# Fitting a nanobody to a mixed polar and nonpolar surface on TusC

A surface that places acidic, basic and nonpolar groups close together poses a problem of compromise. A binder must cover the nonpolar patches while compensating the charges it shields from water, and a side chain that suits one neighbor may disturb the next. Here that surface belongs to TusC, a sulfurtransferase complex subunit from Simiduia, and the binder is a nanobody. Every structure and every verdict on binding below comes from computation, with no experimental measurement.

Target sequence: MKTTLFLFRHSPSAGDYAKEGLDALLATAAFEQKVIPVFIGDGVLQLNTGMALNNLNLPNIEKQLNALPLYDVETLYVHKPSFEQLGVATHSTNIHWLSDEGLCNLLEQADQVLTF

Starting nanobody: QVQLQESGGGLVQPGGSLRLSCAASGFTLSTYDNRWYRQAPGEEREFVAFIPELVDGTNYADSVKGRFTISRDNGKNTLYLQMNSLKPEDTAVYFCVASGGRRDRSWGQGTQVTVSS

In silico complex, binder last:
């Protein structure tokens, strides 16, 4: 079975990258492919539910993230160095933390990587 | 036929230990994500522990971290959950799950764990 990695690198306030990536992820998962959402760099800000951001896209991103379990996408993969560097708070309870080495290994094993 | 069969549940006193097993037949566990869930009466199914297919490491719910250990014996094609320092709130039916995507999921039938004096 083909595994597609969705690499989220952009802040939710950086245009529509996060929304477009989540739309593509949900569409891919609907076709029975294995999808892995990975959050690195500023992309980890998409998971921040306690930061006061003036961004109209955050409610839509939360709706899309909350829809992931309906598509059997139950774990979010988060680059731990990026998360610690930004000091964000998250309420997500199903996170698998990735070291730099773990991230590299995952990128090498995925059949396809899409960046947003 | 693809099957997951849990075993090892039972009645145990608080502070006790149990080891749950989940034997897979018809497919190879290590080529899937493997999880344990539990469900107490009248409650929603709750995540317990996770071994990802594609990355090293394990993940646990906060409520069980430090007390439970997920592991897999690839030679026996069997997933395990070692449960130590059991508490009454750990009472539930425990399910193993193997997942390769949206419609490629297998659930076991569940094994009852009861923690009571």
């Amino acid at each position: 079975m083909k595994t597609t990695l969705f690499l989220f690198r952009h802040s939710p306030s950086a245009g529509d990258y996060a929304k477009e990536g989540l739309d593509a992820l949900l569409a891919t998962a609907a076709f029975e492919q294995k999808v892995i959402p990975v959050f690195i760099g500023d992309g980890v800000l998409q998971l921040n539910t306690g930061m006061a951001l003036n961004n109209l896209n955050l409610p839509n991103i939360e709706k899309q993230l909350n829809a992931l379990p309906l598509y059997d996408v139950e774990t979010l993969y988060v680059h731990k160095p990026s998360f610690e560097q930004l000091g964000v708070a998250t309420h997500s309870t199903n996170i698998h933390w990735l070291s730099d080495e773990g991230l590299c290994n995952l990128l090498e094993q995925a059949d396809q990587v899409l960046t947003f | 036929q693809v099957q997951l069969q849990e075993s090892g549940g039972g009645l145990v006193q608080p502070g006790g230990s149990l080891r749950l097993s989940c034997a897979a037949s018809g497919f190879t566990l290590s080529t899937y994500d493997n999880r344990w869930y539990r469900q107490a009466p009248g409650e929603e199914r709750e995540f317990v522990a996770f071994i990802p297919e594609l990355v090293d490491g394990t993940n646990y719910a906060d409520s069980v971290k430090g007390r439970f250990t997920i592991s897999r014996d690839n030679g026996k094609n069997t997933l395990y959950l070692q449960m130590n320092s059991l508490k009454p709130e750990d009472t539930a039916v425990y399910f193993c799950v193997a997942s390769g995507g949206r419609r490629d999921r297998s659930w076991g039938q569940g094994t009852q764990v009861t923690v009571s004096s």

Numbering runs sequentially along each chain, without an antibody scheme. Initially, the binder's CDR1 and CDR3 loops engage mainly charged groups, including target E32, K34, D72 and E74, while CDR2 lies against target T3, H96 and L106. Each candidate is compared with the parent sequence, the best design so far. All mutations are in the binder.

## 1. F50L and T58R

The first candidate combines F50L and T58R in CDR2, and predicted affinity decreases. In the parent, F50 packs against target T75, while T58 only grazes target H96. Leucine removes an aromatic face and arginine adds a long cation. No reliable binding pose emerges, so neither change can be singled out.

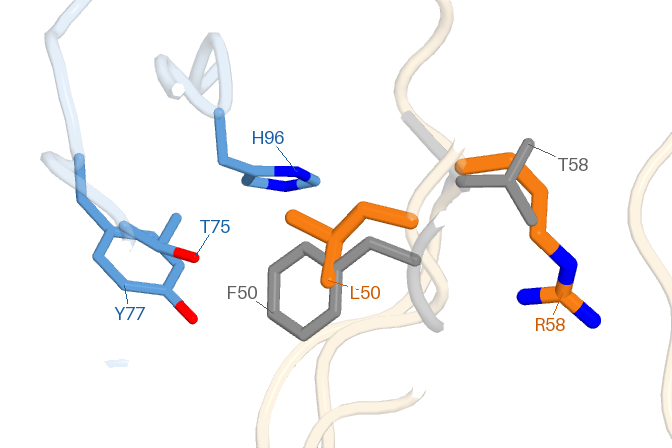
F50L and T58R near target T75, Y77 and H96, with old side chains gray, new ones orange and target residues blue. In every panel, a dashed line is a polar contact in that particular model; the discussion ignores those that don't recur across predictions.

## 2. G57K and G101P

Pairing G57K in CDR2 with G101P in CDR3 is predicted to be deleterious. The glycines make only marginal contact, with target H96 and D72 respectively, so lost contacts explain little. Glycine permits backbone angles that other residues resist, and loop strain may be why the complex cannot be modelled with confidence.

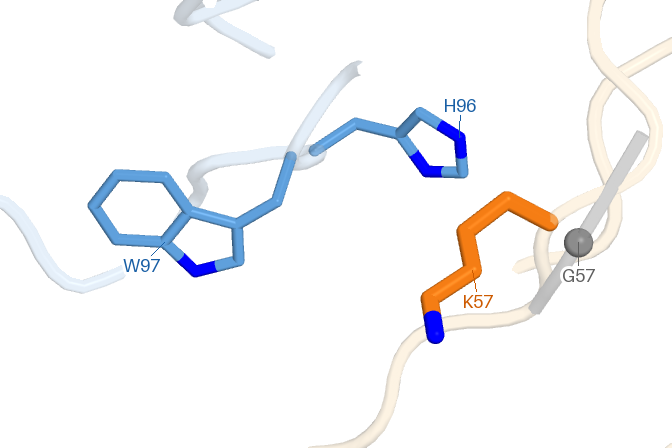
G57K laid onto the parent's pose, beside target H96 and W97.

## 3. E53K and G100F

E53K in CDR2 and G100F in CDR3 together give a predicted loss. Binder E53 forms a salt bridge with target K34, which lysine cannot preserve. Phenylalanine adds a large ring where G100 just reaches target M1 and K34. Either change could matter, and the candidate's placement is too uncertain to reveal new contacts.

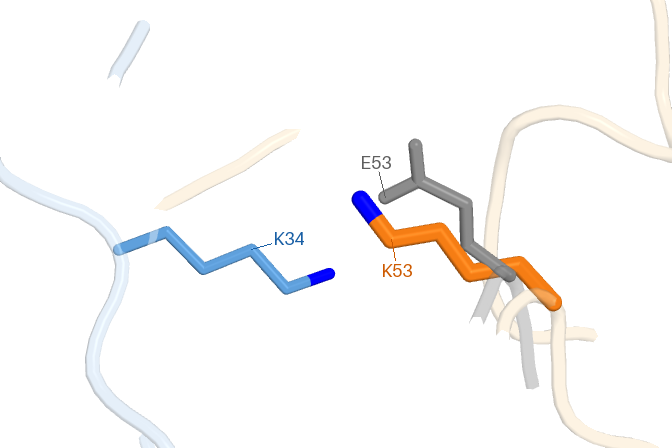
E53K beside target K34.

## 4. D33G and V55L

D33G in CDR1, with V55L in CDR2, is predicted to destabilize the complex. Glycine deletes the carboxylate that pairs with target K34, while leucine enlarges a side chain already resting on target H96 and L106. The lost ion pair is a plausible cause, although crowding remains possible in the absence of a dependable pose.

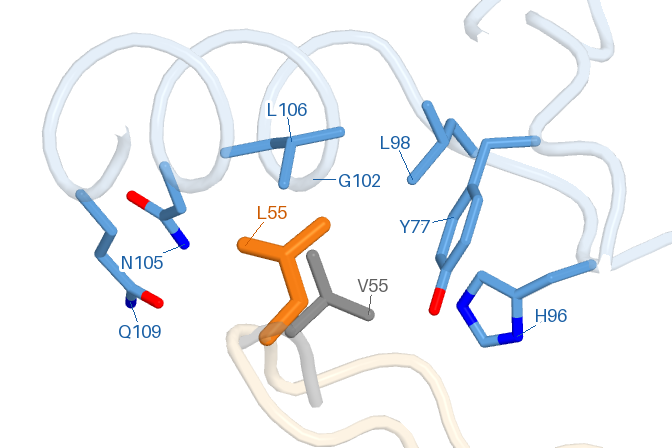
V55L among target Y77, H96, N105 and L106.

## 5. D33N and R102Y

Predicted affinity falls with D33N in CDR1 and R102Y in CDR3. Asparagine keeps roughly the shape of D33 but lacks the charge for its salt bridge to target K34. Binder R102 lightly contacts target A29, A30, E32 and L70 through D72, so tyrosine removes a cation near acidic groups. Both changes may weaken electrostatic attraction, and the binding geometry is unresolved.

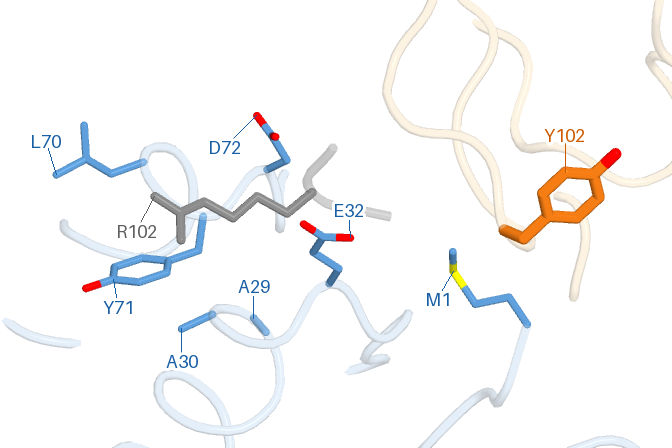
R102Y laid onto the parent's pose, near target A30, E32, L70, Y71 and D72.

## 6. L54I

On its own, L54I in CDR2 is predicted to be deleterious. L54 packs against target T3 and L106, and its backbone hydrogen-bonds to target Q109. Isoleucine is just as large and nonpolar but branches closer to the backbone. That shape may fit poorly in this parent, though without a trustworthy pose the contacts offer no explanation.

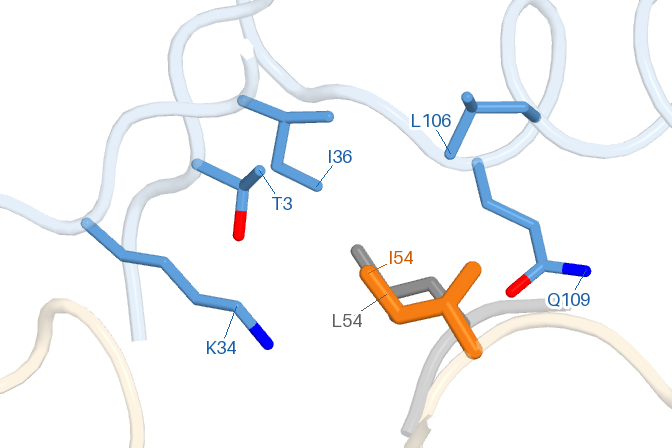
L54I among target T3, I36, L106 and Q109.

## 7. P52L and R102H

A predicted loss follows from P52L in CDR2 and R102H in CDR3. P52 lies against target H96 and restricts its own loop's backbone, a restraint that leucine releases. Histidine is shorter than R102 and mostly neutral, so it may be a poorer neighbor for target E32 and D72. The model settles on no clear arrangement, and the two effects remain inseparable.

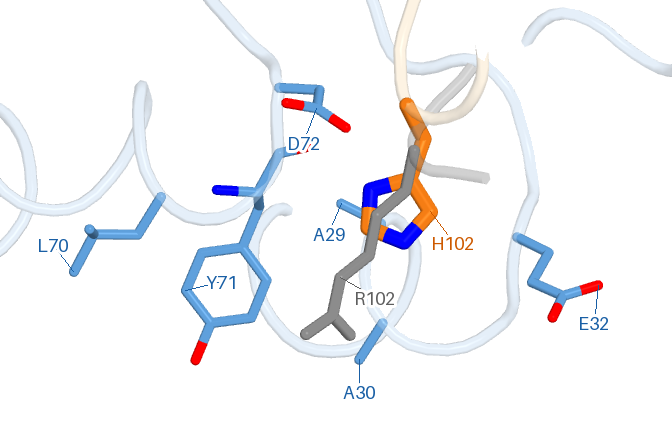
R102H near target A30, E32, L70, Y71 and D72.

## 8. E53A

With E53A alone, in CDR2, predicted affinity decreases. Alanine cannot form the salt bridge to target K34, and the candidate has no convincing pose. The likely cost is giving up a polar interaction with nothing in its place, since a methyl group offers neither reach nor hydrogen bonding.

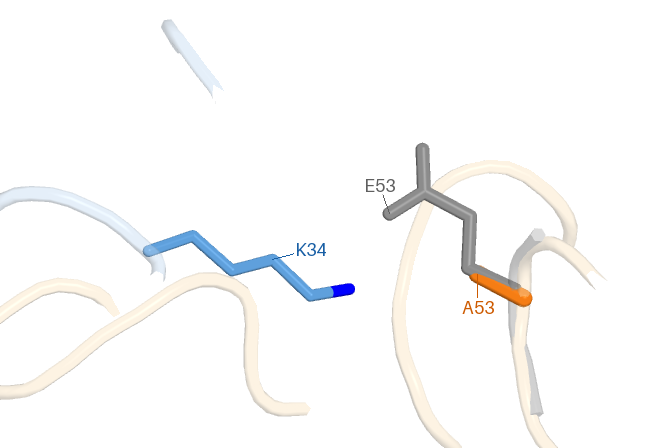
E53A beside target K34.

## 9. F50D

The CDR2 mutation F50D is predicted to stabilize the complex. Aspartate retains only a trace of the ring's contact with target T75, and the notable changes occur elsewhere. Binder R35, in CDR1, gives up its salt bridge to target E74 and hydrogen bond to T75. It now packs against E74 and engages target D72 through a salt bridge and a hydrogen bond to that residue's backbone. Binder P52 also stops packing on target H96.

The benefit therefore seems indirect: a small acidic side chain may let R35 adopt a more favorable position. F50D enters the parent sequence.

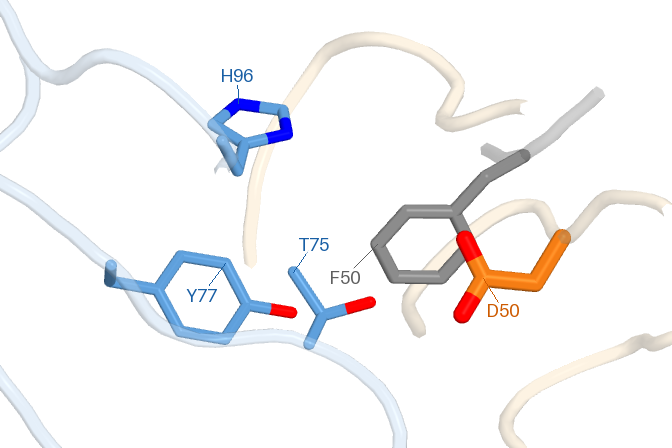
F50D near target T75, Y77 and H96.

## 10. P52E and G57D

Introducing P52E and G57D into CDR2 causes a large predicted loss. P52 now merely brushes target Y77, and G57 remains at the edge of target H96, so little direct contact is at stake. The mutations add carboxylates to a loop already carrying D50, E53 and D56. Internal repulsion or altered backbone preferences could account for the lack of a credible pose.

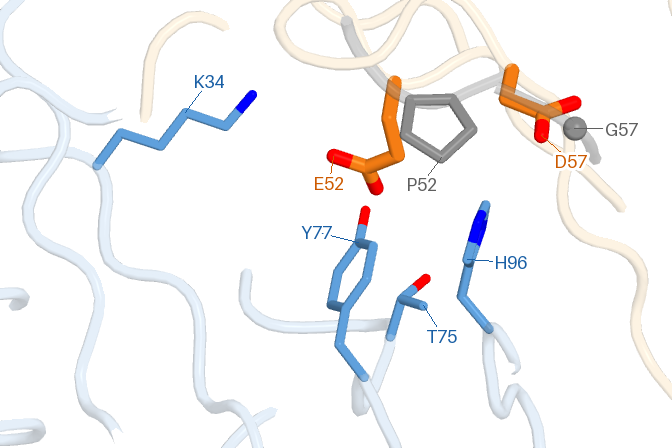
P52E and G57D near target K34, T75, Y77 and H96.

## 11. R35N and E53Y

R35N in CDR1 plus E53Y in CDR2 is predicted to be strongly deleterious. Asparagine lacks the length and charge with which R35 engages target D72 and E74, and tyrosine cannot maintain the salt bridge from E53 to target K34. No reliable complex is obtained. The combined loss of ion pairs is a reasonable explanation, but their shares are unknown.

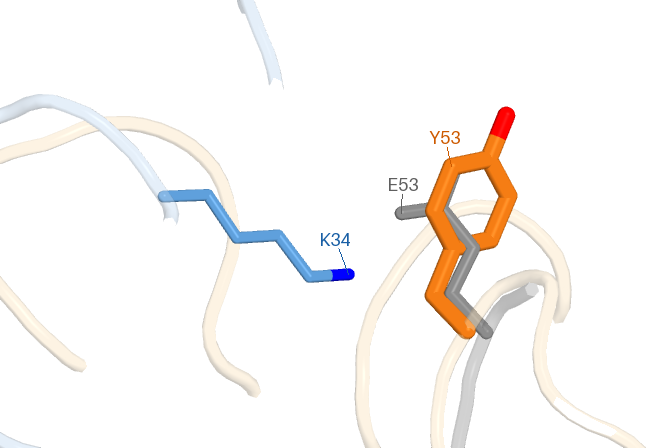
E53Y laid onto the parent's pose, beside target K34.

## 12. D33N and V55G

Predicted affinity drops sharply when D33N in CDR1 accompanies V55G in CDR2. The salt bridge to target K34 again loses its acid, and glycine removes the side chain covering target Y77, H96 and L106. The binder's position becomes uncertain, probably reflecting lost charge pairing, lost packing or both.

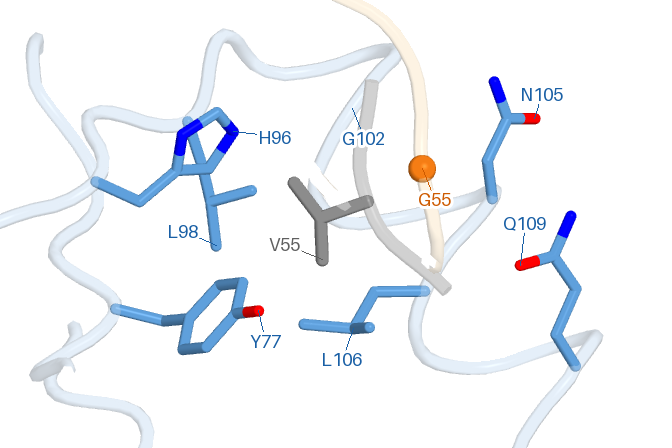
V55G among target Y77, H96, N105 and L106.

## 13. L54I and R103L

Combining L54I in CDR2 with R103L in CDR3 yields a predicted gain. I54 loses the backbone hydrogen bond to target Q109 but packs against T3, I36, L106, Q109 and A110, spanning strand and helix residues. L103 still lies against target E32, without arginine's salt bridge. Elsewhere, binder N59 packs on target T75 and hydrogen-bonds to Y77, and binder R35 packs on D72. Binder V55 and D56 release target H96.

Broader nonpolar coverage may outweigh the lost polar bonds. However, L54I alone gives a predicted loss in candidate 6, so any benefit from it appears to depend on F50D, R103L or both. Both new mutations are carried forward.

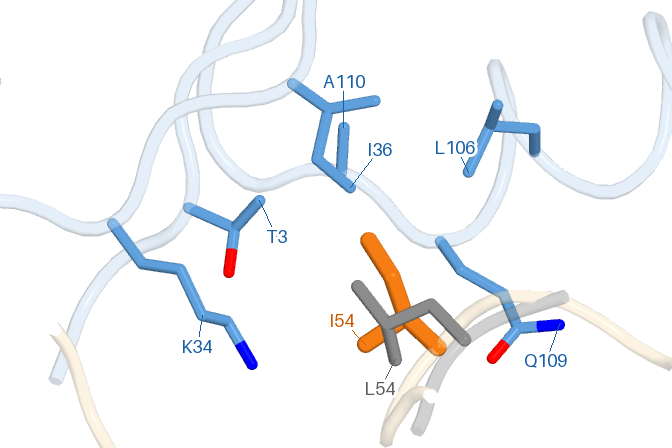
L54I among target T3, I36, L106, Q109 and A110.

## 14. P52I and E53R

The adjacent CDR2 mutations P52I and E53R are predicted to be beneficial. I52 makes only light contact, adding target I36 to Y77. R53 abandons the salt bridge with target K34 and instead hydrogen-bonds to target T3 and the backbone of M1. Binder D33 now packs against K34, and binder D56 hydrogen-bonds to target N105. Less favorably, binder R35 stops packing on D72 and approaches the like charge of K34.

Position 53 thus need not be acidic. Arginine's reach and multiple donors may secure replacement partners that alanine cannot, though its contribution is not separated from that of I52. Both mutations join the parent sequence.

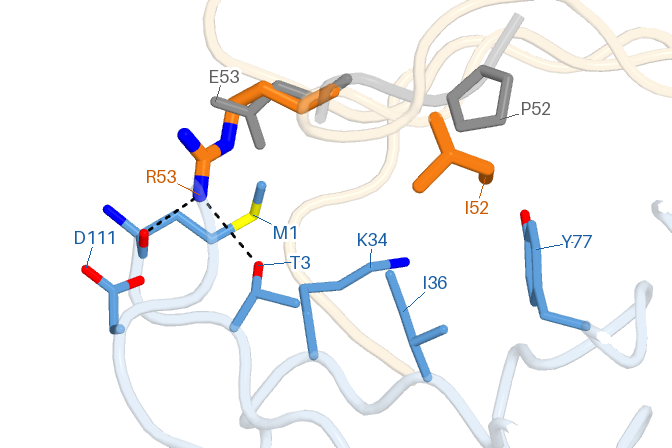
E53R and P52I near target M1, T3, K34, I36 and Y77.

## 15. G101K and R102L

Within CDR3, G101K and R102L are predicted to destabilize the complex severely. In this parent, R102 hydrogen-bonds to the backbone of target A30 and packs on L70 and Y71. Leucine cannot supply that bond, while lysine adds bulk where G101 skims target E32, K34 and D72. Either could displace the loop, but no well-defined pose is available to check.

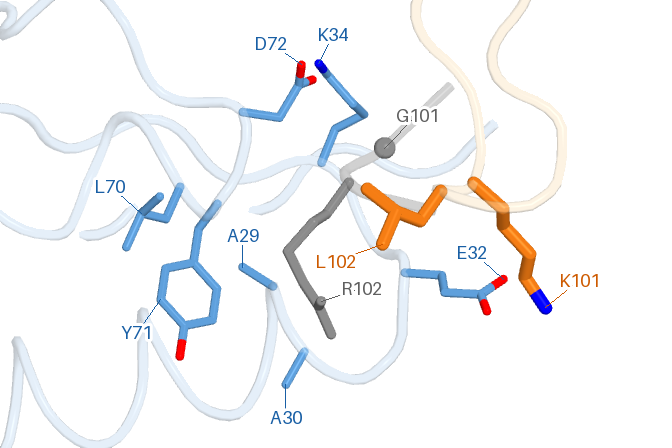
G101K and R102L laid onto the parent's pose, near target A30, E32, K34, L70, Y71 and D72.

## 16. I54F and L103Y

I54F in CDR2 and L103Y in CDR3 produce a large predicted loss. F54 keeps contact with target T3 and Q109 but loses I36, L106 and A110, whereas Y103 packs on target E32 as leucine does. Binder R53 loses its bond to the M1 backbone, and binder D33 its packing on K34.

Binder D62 gains contact with target T93, binder R102 hydrogen-bonds to the L70 backbone, and binder R35 moves away from K34, apparently without compensating. The pattern suggests that a rigid ring fits poorly at position 54, although L103Y may contribute.

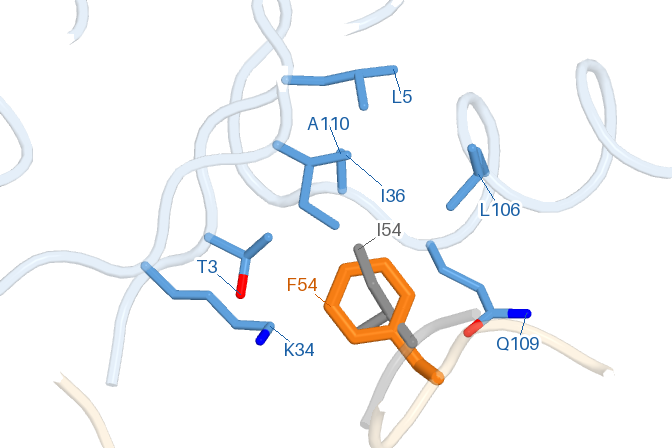
I54F among target T3, I36, L106, Q109 and A110.

## 17. D33A and L103I

With D33A in CDR1 and L103I in CDR3, predicted affinity decreases steeply. Alanine relieves the closeness of D33 to the like charge of target D72, but sacrifices its salt bridge and close packing with K34. Isoleucine reshapes the side chain resting on target E32. The pose is unreliable, and losing the K34 partner seems the likelier cause, though it is not tested alone.

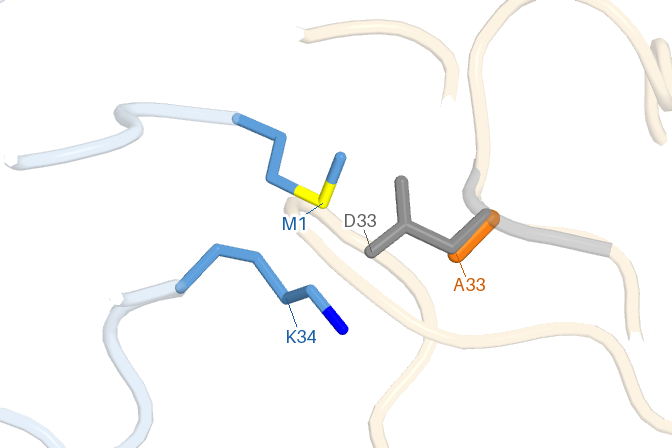
D33A laid onto the parent's pose, near target M1 and K34.

## What this surface asks of a binder

Candidate 14 is the best design overall, carrying F50D, P52I, E53R, L54I and R103L. Its predicted affinity is far higher than that of the starting nanobody, and its interface is modelled with confidence.

Final sequence: QVQLQESGGGLVQPGGSLRLSCAASGFTLSTYDNRWYRQAPGEEREFVADIIRIVDGTNYADSVKGRFTISRDNGKNTLYLQMNSLKPEDTAVYFCVASGGRLDRSWGQGTQVTVSS

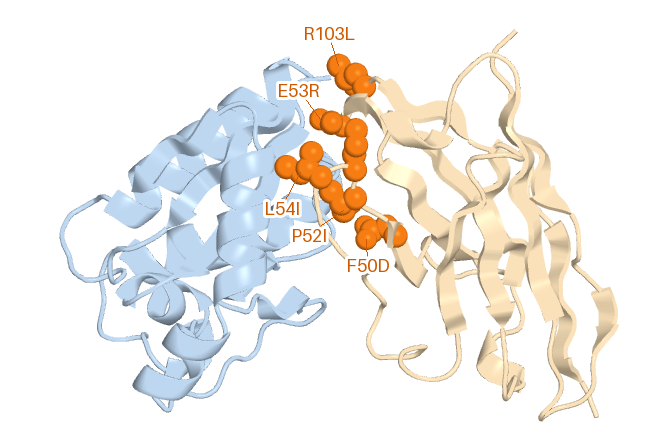
The final complex, with the target pale blue, the binder pale orange and side chains that differ from the start shown as orange spheres.

The predictions favor a charged network beside a closely fitted nonpolar patch. Binder D33 supplies an acid for target K34, and binder R35 and R105 supply cations for target D72. Binder S99 also hydrogen-bonds to D72, while framework Y37 and F47 engage target E74. Long hydrogen-bond donors suit the target's accessible backbone, with R53 reaching M1 and R102 reaching A30.

The patch around target I36, L106 and A110 favors a branched aliphatic residue at binder position 54, with isoleucine preferred only in the later background. Nearby, binder V55 covers target Y77, and polar N59 hydrogen-bonds to Y77 and H96. Aspartate is favored over phenylalanine at position 50, and leucine suffices at position 103.

The predictions argue against removing the charges at positions 33, 35 and 102, placing a ring at 54, leaving only a methyl group at 53, adding acids at 52 and 57, or replacing the loop glycines. Most of these cautions come from paired mutations, so they are provisional for any single position.